# A nanobody against a lipocalin-like domain

A glutamate was the most distinctive residue of this site, a negative charge on a β-strand with a valine and a leucine for neighbors. It belonged to the target, a lipocalin-like domain-containing protein from Pseudomonadota, and the binder was a nanobody. All structures and binding outcomes here came from computation, and none was measured.

Target sequence: MVSSPWVGRWQGPEGTYLEITGGPGTYSVTVQNLDGPRSFNAKAGTDTLVFERDGVLETIHAGSGPETGMKWLADKRDCLIVKTGEGYCRD

Starting nanobody: QVQLVESGGGLVQAGGSLRLSCAASGSISDLIYVGWYRQAPGKQREVVATSMSGSPANYADSVKGRFTISRDNDKNTVDLQMNNLKPEDTADYYCRAFVLLPSGDFEDYWGQGTQVTVSS

Folding the sequences together gives this model.
Amino acid sequence: MVSSPWVGRWQGPEGTYLEITGGPGTYSVTVQNLDGPRSFNAKAGTDTLVFERDGVLETIHAGSGPETGMKWLADKRDCLIVKTGEGYCRD
Amino acid sequence: QVQLVESGGGLVQAGGSLRLSCAASGSISDLIYVGWYRQAPGKQREVVATSMSGSPANYADSVKGRFTISRDNDKNTVDLQMNNLKPEDTADYYCRAFVLLPSGDFEDYWGQGTQVTVSS
């Protein structure tokens, strides 16, 4: 499964982060933002993780900093992206 | 190939109940996230209820306490029990299933819809 290398912490701007634990196949995703850390059960496919946040199906895929749409991450290359404006990087 | 077929819609008097059913056919490894949505004439489609594996169900505020989503992963079915129906619940109701295929890919499917009419 593609998400085993994703285990660990990924940094967003202003102290935000995404942390992935567990596996294979079923993961825990913790998202730290202004509302404090929130954890979700996640399922892995070939190249994505999916979880439900507030009734909405969210997907996580790998991409570059520019693909996040976030200027603070524009120089990064190794990122996980939930959606435009919500990304987390390791480099 | 996966298909979703809804059933159970119809005409019911206010205060009554209906049970909608959605059956998924085809080769599916897991029903990951399922939901019922509705669209009244002239309005945008809105979420009614959702269920993600391993998580509590979520409901729109307008239906909390009256509607219950349930799923049977062995039969690949998703039901919506609708109680104490109101004229405002009149809409086309759509089943959605986000599934894990045997290939390891996720796919998102929608049913054709079933009409619910609640008379006053």

Residues are numbered sequentially along each chain, not by an antibody scheme. Each design was made from, and compared with, the best one so far, called the parent.

## The CDR2 and CDR3 contacts

Here is what asparagine in place of Gly54, tyrosine in place of Gly104 and glutamate in place of Phe106 did to this binder: they sharply lowered predicted affinity. In the parent, the backbones of Gly54 (CDR2) and Gly104 (CDR3) hydrogen-bonded to target Asn41 and Thr46, respectively, while Phe106 lay against target Lys43, Ala44, Gly45 and Val50. The variant could not be placed reliably, so no single substitution could be blamed.

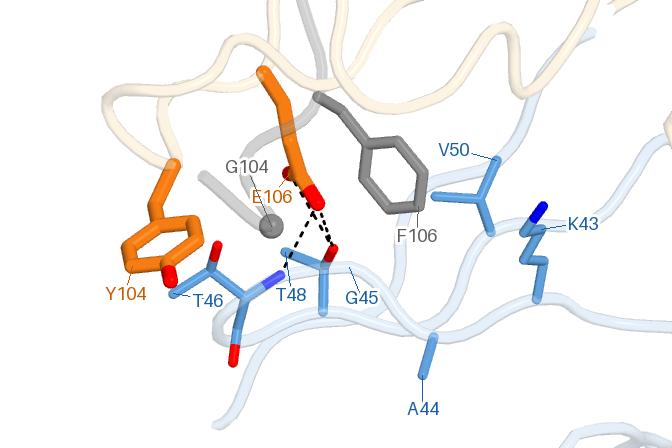
Glutamate in place of Phe106 and tyrosine in place of Gly104 near target Lys43 to Thr46, with old side chains gray, new ones orange and target residues blue. Dashes in these pictures mark polar contacts in a single prediction; only those that persist from model to model count as bonds in the text.

For the variant with phenylalanine in place of Met52, in CDR2, predicted binding improved. Methionine had touched target Val50, Phe51 and Glu52. The ring kept those partners and reached Asn41, Ala42, Lys43 and Leu57 too, and binder Ser55 gained a hydrogen bond to target Asn41. A broad, flat side chain seemed to suit a surface spread across neighboring strands. This design became the parent.

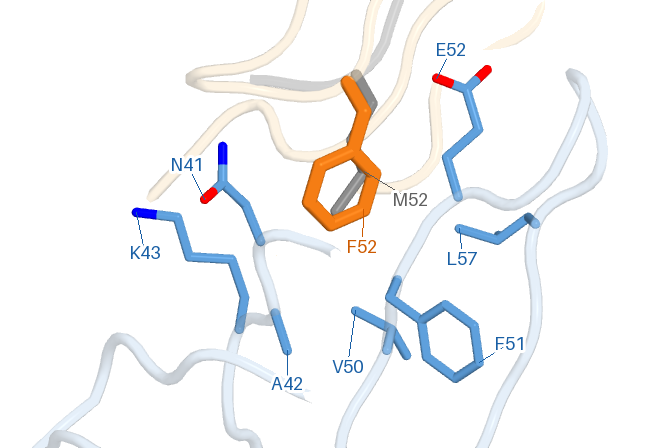
Phenylalanine in place of Met52, with target Asn41 to Lys43, Val50 to Glu52 and Leu57.

Versus the parent, a design with asparagine in place of Thr50, leucine in place of Phe52 and serine in place of Arg96 was predicted to bind far worse. The nanobody settled in a different pose. Its residue 50 lost the hydrogen bond to target Glu52, and Leu52 only grazed target Leu57. Binder Ser96 found a hydrogen bond to target Lys43, evidently poor compensation for the disrupted CDR2 contacts.

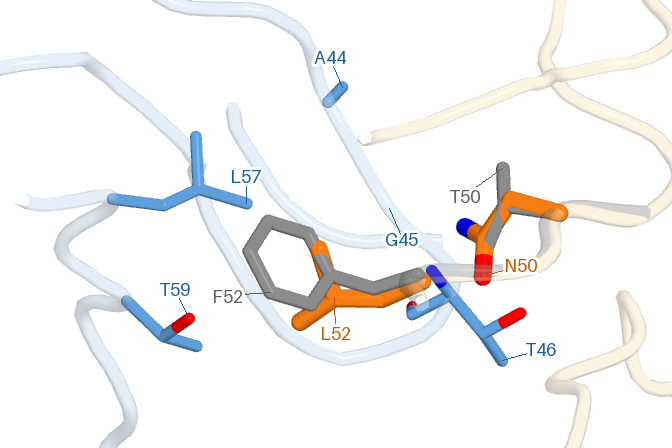
Leucine in place of Phe52 and asparagine in place of Thr50, with the old binder laid onto the new pose, near target Ala44 to Thr46, Leu57 and Thr59.

## CDR1 and the surface around target Leu57

Consider glutamate in place of Asp30 with phenylalanine in place of Tyr33, a CDR1 pair that improved modelled binding. Glu30 kept the salt bridge to target Lys43. Phe33 still rested on target Glu52 and Leu57 but lacked the hydroxyl that had bonded to the backbone of Gly55. That bond was apparently dispensable, although the contacts did not explain the gain. Both substitutions were carried forward.

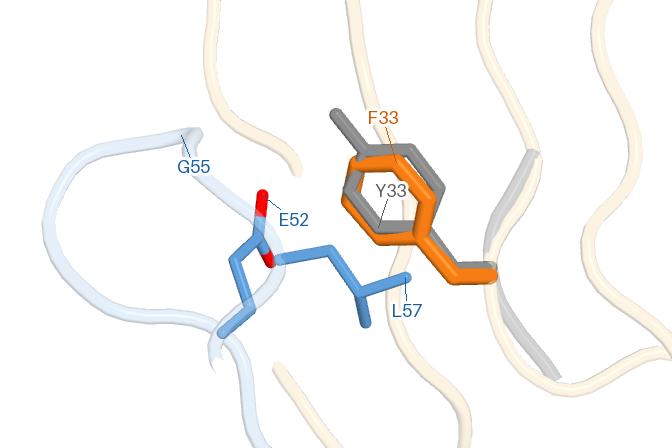
Phenylalanine in place of Tyr33, with target Glu52, Gly55 and Leu57.

The predicted effect of tyrosine in place of Phe33, aspartate in place of Ser55 and tyrosine in place of Leu101, judged against the parent, was a reduction in binding. Tyr33 restored the bond to target Gly55, and Tyr101 made no lasting contact. Binder Asp55 kept the bond to target Asn41 but brought a negative charge near target Glu52, a plausible source of repulsion. Binder Ser103 gained a backbone bond to target Thr46, but Phe52 lost target Asn41 and Ala42, and Asn58 lost its bond to target Glu52.

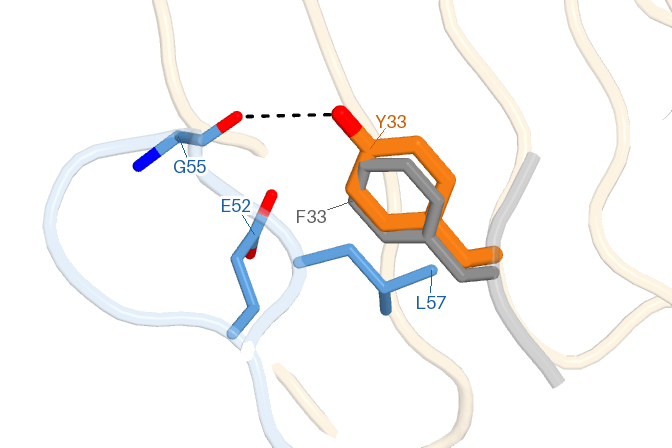
Tyrosine in place of Phe33, with target Glu52, Gly55 and Leu57.

A design with methionine in place of Phe33, arginine in place of Ser53 and aspartate in place of Ser103 is worth a look, because it greatly impaired predicted binding. Met33 touched target Leu57 but no longer Glu52, and the two new charged residues hardly met the target. Binder Phe52 again slipped off target Asn41 and Ala42. Thinner packing at the center may have been the cost, and the parent was retained.

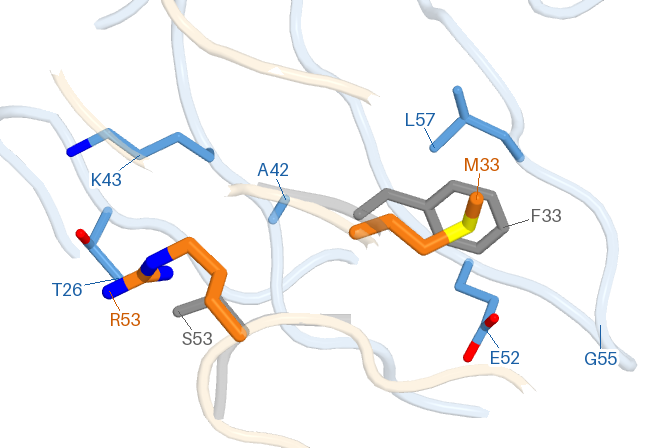
Methionine in place of Phe33 and arginine in place of Ser53, with target Ala42, Lys43, Glu52, Gly55 and Leu57.

## The central strands and the Thr46 loop

Here is what leucine in place of Phe52 and histidine in place of Gly104 did: computed affinity fell steeply. Leucine held target Asn41, Phe51 and Glu52 but let go of Ala42, Lys43, Val50 and Leu57. Binder His104 preserved the backbone bonds to target Thr46 and also touched target Met1. The shrunken footprint at binder position 52 was the likelier cause, though it was not isolated.

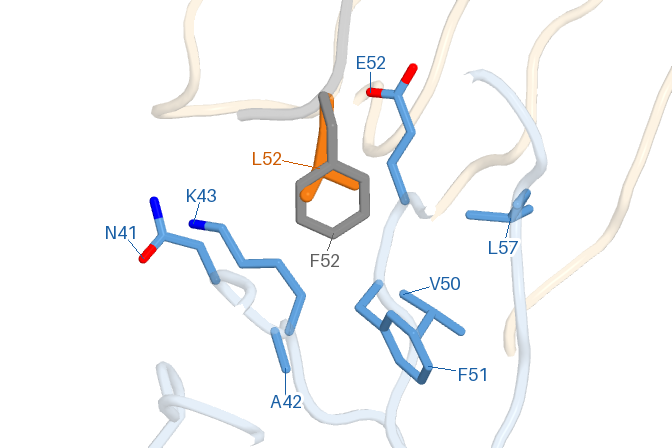
Leucine in place of Phe52, with target Asn41 to Lys43, Val50 to Glu52 and Leu57.

For the variant with serine in place of Gly104 and leucine in place of Phe106, predicted binding deteriorated. Ser104 still bonded to target Thr46 but lost the backbone-to-backbone link. Leu106 covered target Gly45 and Val50 without reaching Lys43 or Ala44. Either change could have loosened CDR3.

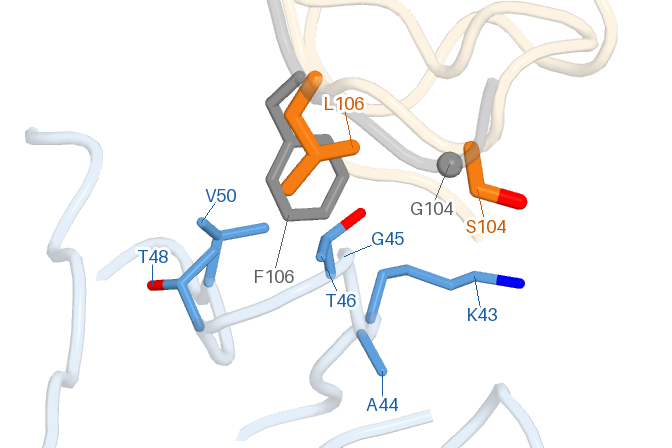
Leucine in place of Phe106 and serine in place of Gly104, with target Lys43 to Thr46, Thr48 and Val50.

Versus the parent, the binder with serine in place of Phe52 was expected to bind far worse. No dependable pose emerged. Because this substitution came alone, it showed how much the modelled complex relied on that position. A small polar side chain presumably could not replace the ring's broad contact with the target strands.

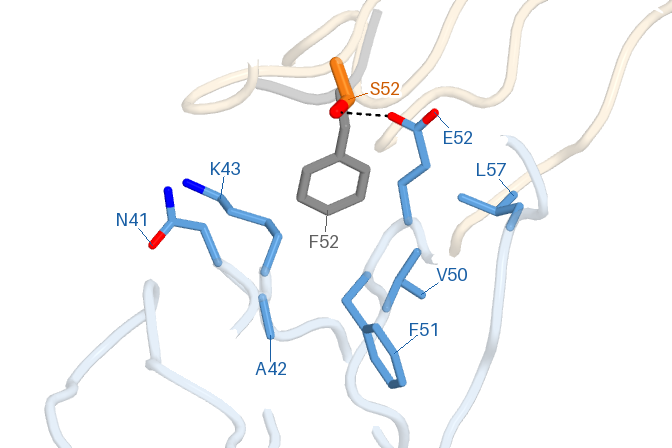
Serine in place of Phe52, with target Asn41 to Lys43, Val50 to Glu52 and Leu57.

Consider lysine in place of Arg96, tyrosine in place of Leu100 and serine in place of Phe106, which together severely worsened predicted binding. Lys96 had no stable partner, while Tyr100 touched target Ala44 and bonded to its backbone. Ser106 traded the ring's packing for hydrogen bonds to target Thr46, and binder Gly104 lost its backbone-to-backbone link there. Binder Thr50 picked up contact with target Gly55. The new polar bonds apparently did not repay what CDR3 had given up.

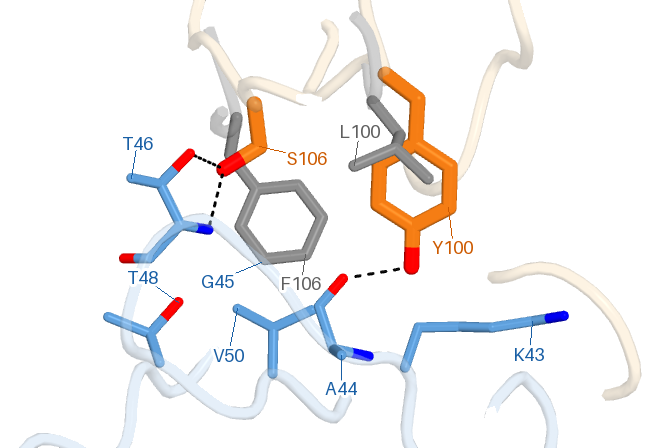
Serine in place of Phe106 and tyrosine in place of Leu100, with target Lys43 to Thr46, Thr48 and Val50.

## The Asp54–Gly55 loop and the flanking contacts

The effect of histidine in place of Asn58, valine in place of Phe98 and glycine in place of Glu107 on modelled binding was an improvement. In CDR2, His58 gave up a hydrogen bond to target Glu52 and lay against target Asp54 as well as Gly55. In CDR3, Val98 kept target Leu57 but lost Val50, and residue 107 made no persistent contact before or after. The histidine ring may have fitted the loop better, but the credit could not be divided. All three substitutions entered the new parent.

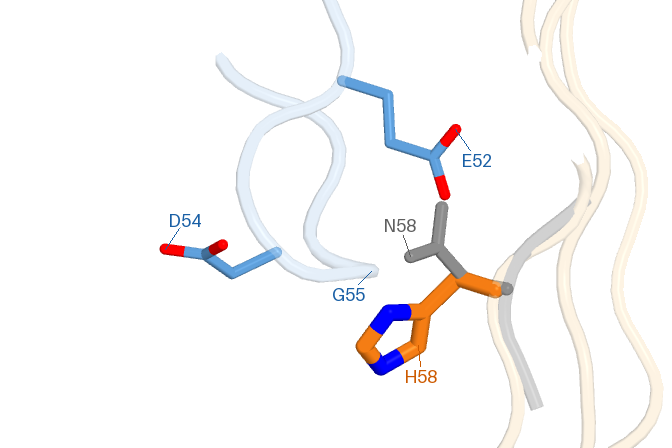
Histidine in place of Asn58, with target Glu52, Asp54 and Gly55.

The combination of valine in place of Ile32, alanine in place of Gly104 and isoleucine in place of Phe106 is worth a look, because it left predicted binding about the same. Val32 still touched target Lys43, and Ala104 kept the backbone bonds to target Thr46. Ile106 reached only target Gly45, while binder Glu30 gained packing against Lys43. The ring at 106 was therefore not indispensable, at least in this combination. The parent stayed.

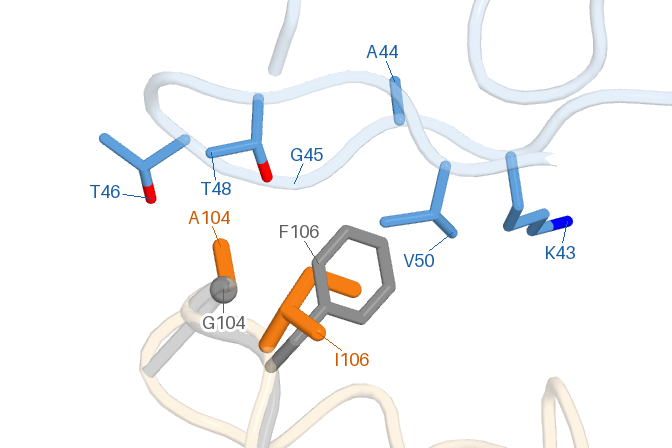
Isoleucine in place of Phe106 and alanine in place of Gly104, with target Lys43 to Thr46, Thr48 and Val50.

Here is what tyrosine in place of Phe33 and arginine in place of His58 did: they lowered expected affinity. This time Tyr33 touched only target Leu57 and made no bond to Gly55. Arg58 merely brushed target Glu52, Asp54 and Gly55. A positive charge near acidic residues might look attractive, but it formed no salt bridge, and both positions lost packing.

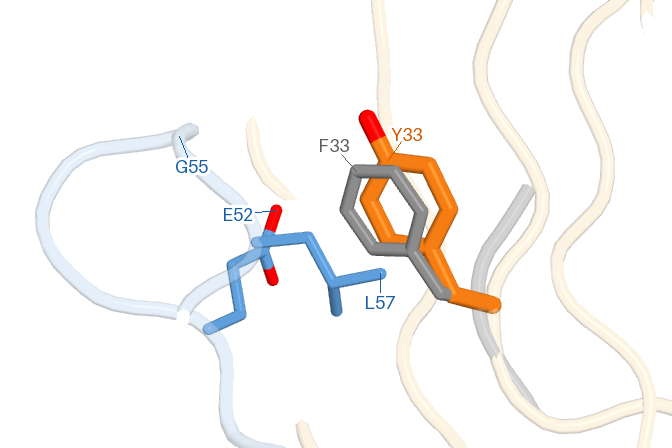
Tyrosine in place of Phe33, with target Glu52, Gly55 and Leu57.

For the variant with tryptophan in place of Phe106, computed binding weakened. The larger ring retained target Lys43, Ala44, Gly45 and Val50 and added a hydrogen bond to Thr48. The contacts did not account for the decline, though the extra bulk may have fitted less comfortably.

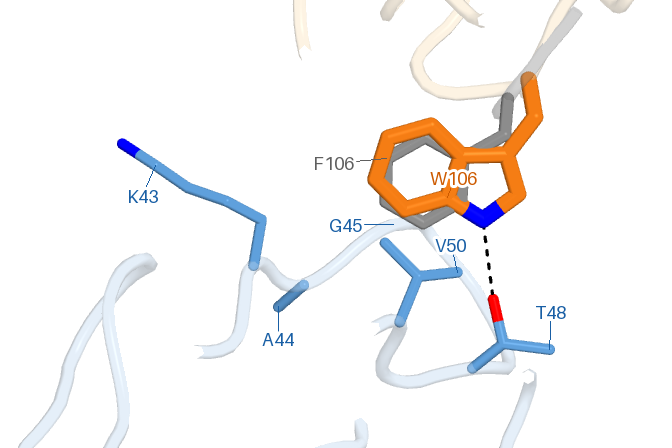
Tryptophan in place of Phe106, with target Lys43 to Gly45, Thr48 and Val50.

Versus the parent, a design with phenylalanine in place of Gly54 and glycine in place of Ser103 was predicted to bind worse. Binder Phe54 lost the backbone bond to target Asn41, and its ring only skimmed Asn41 and Lys43. Residue 103 remained marginal to target Thr46. Glycine at binder position 54 may have allowed a backbone shape that larger residues disfavor.

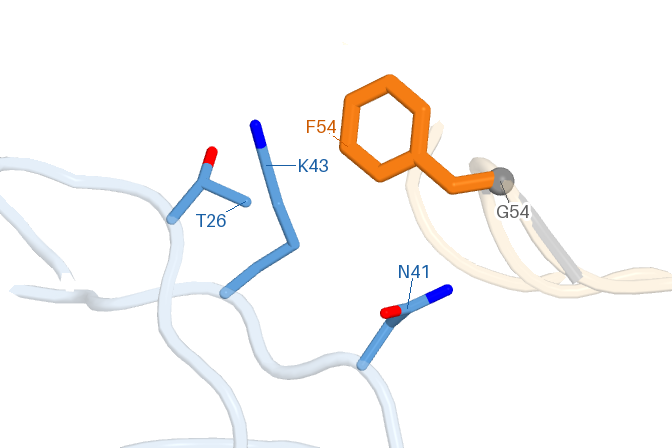
Phenylalanine in place of Gly54, with target Thr26, Asn41 and Lys43.

Consider isoleucine in place of Phe52 with valine in place of Phe106, a pair that greatly worsened modelled binding. Ile52 held only target Phe51 and Glu52, and binder Ser55 lost its bond to target Asn41. Val106 left the ring's former partners and touched target Thr48. These shorter, branched side chains apparently could not span the same surface.

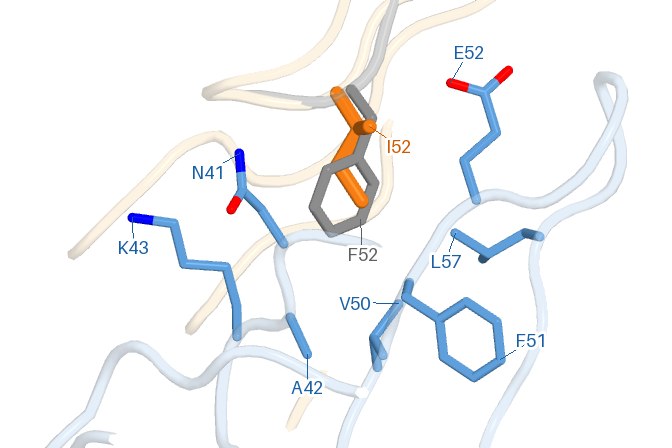
Isoleucine in place of Phe52, with target Asn41 to Lys43, Val50 to Glu52 and Leu57.

## The whole interface

The best design overall was the parent that acquired His58, Val98 and Gly107, on top of Phe52, Glu30 and Phe33. It was predicted to bind far better than the starting nanobody, and its interface was modelled with confidence.

Final nanobody: QVQLVESGGGLVQAGGSLRLSCAASGSISELIFVGWYRQAPGKQREVVATSFSGSPAHYADSVKGRFTISRDNDKNTVDLQMNNLKPEDTADYYCRAVVLLPSGDFGDYWGQGTQVTVSS

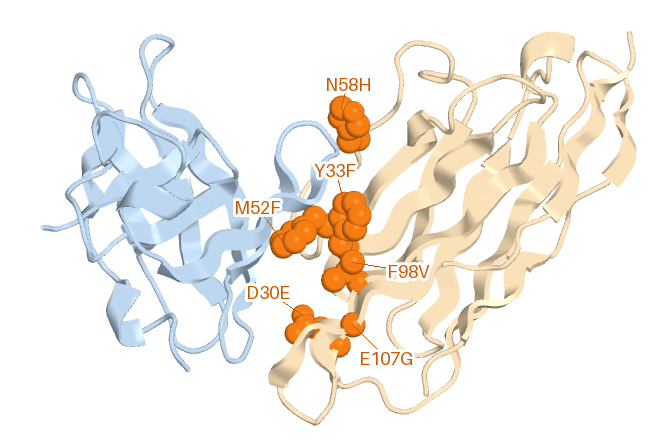
The final complex, with the target pale blue, the binder pale orange and side chains that differ from the start as orange spheres.

Above all, the predictions favored phenylalanine at binder position 52, spanning the target strands from Asn41 to Leu57. Around it they favored Phe33 over target Glu52 and Leu57, and His58 against the Asp54–Gly55 loop, though neither was tested alone. Position 106 suited a hydrophobic residue, preferably phenylalanine, with isoleucine tolerated in one combination.

The favored polar contacts were an acidic residue at binder position 30 for target Lys43, Thr50 for target Glu52, and Gly54 and Ser55 for target Asn41. Glycine, or possibly alanine, at binder position 104 preserved the backbone bonds to target Thr46.

The predictions argued against small or branched aliphatic side chains at binder position 52 and against tryptophan at 106. Less directly, they disfavored polar residues at 106, replacing binder Gly54, and adding negative charge beside target Glu52. An extra hydrogen bond was no guarantee of better predicted binding, especially when it came with lost packing.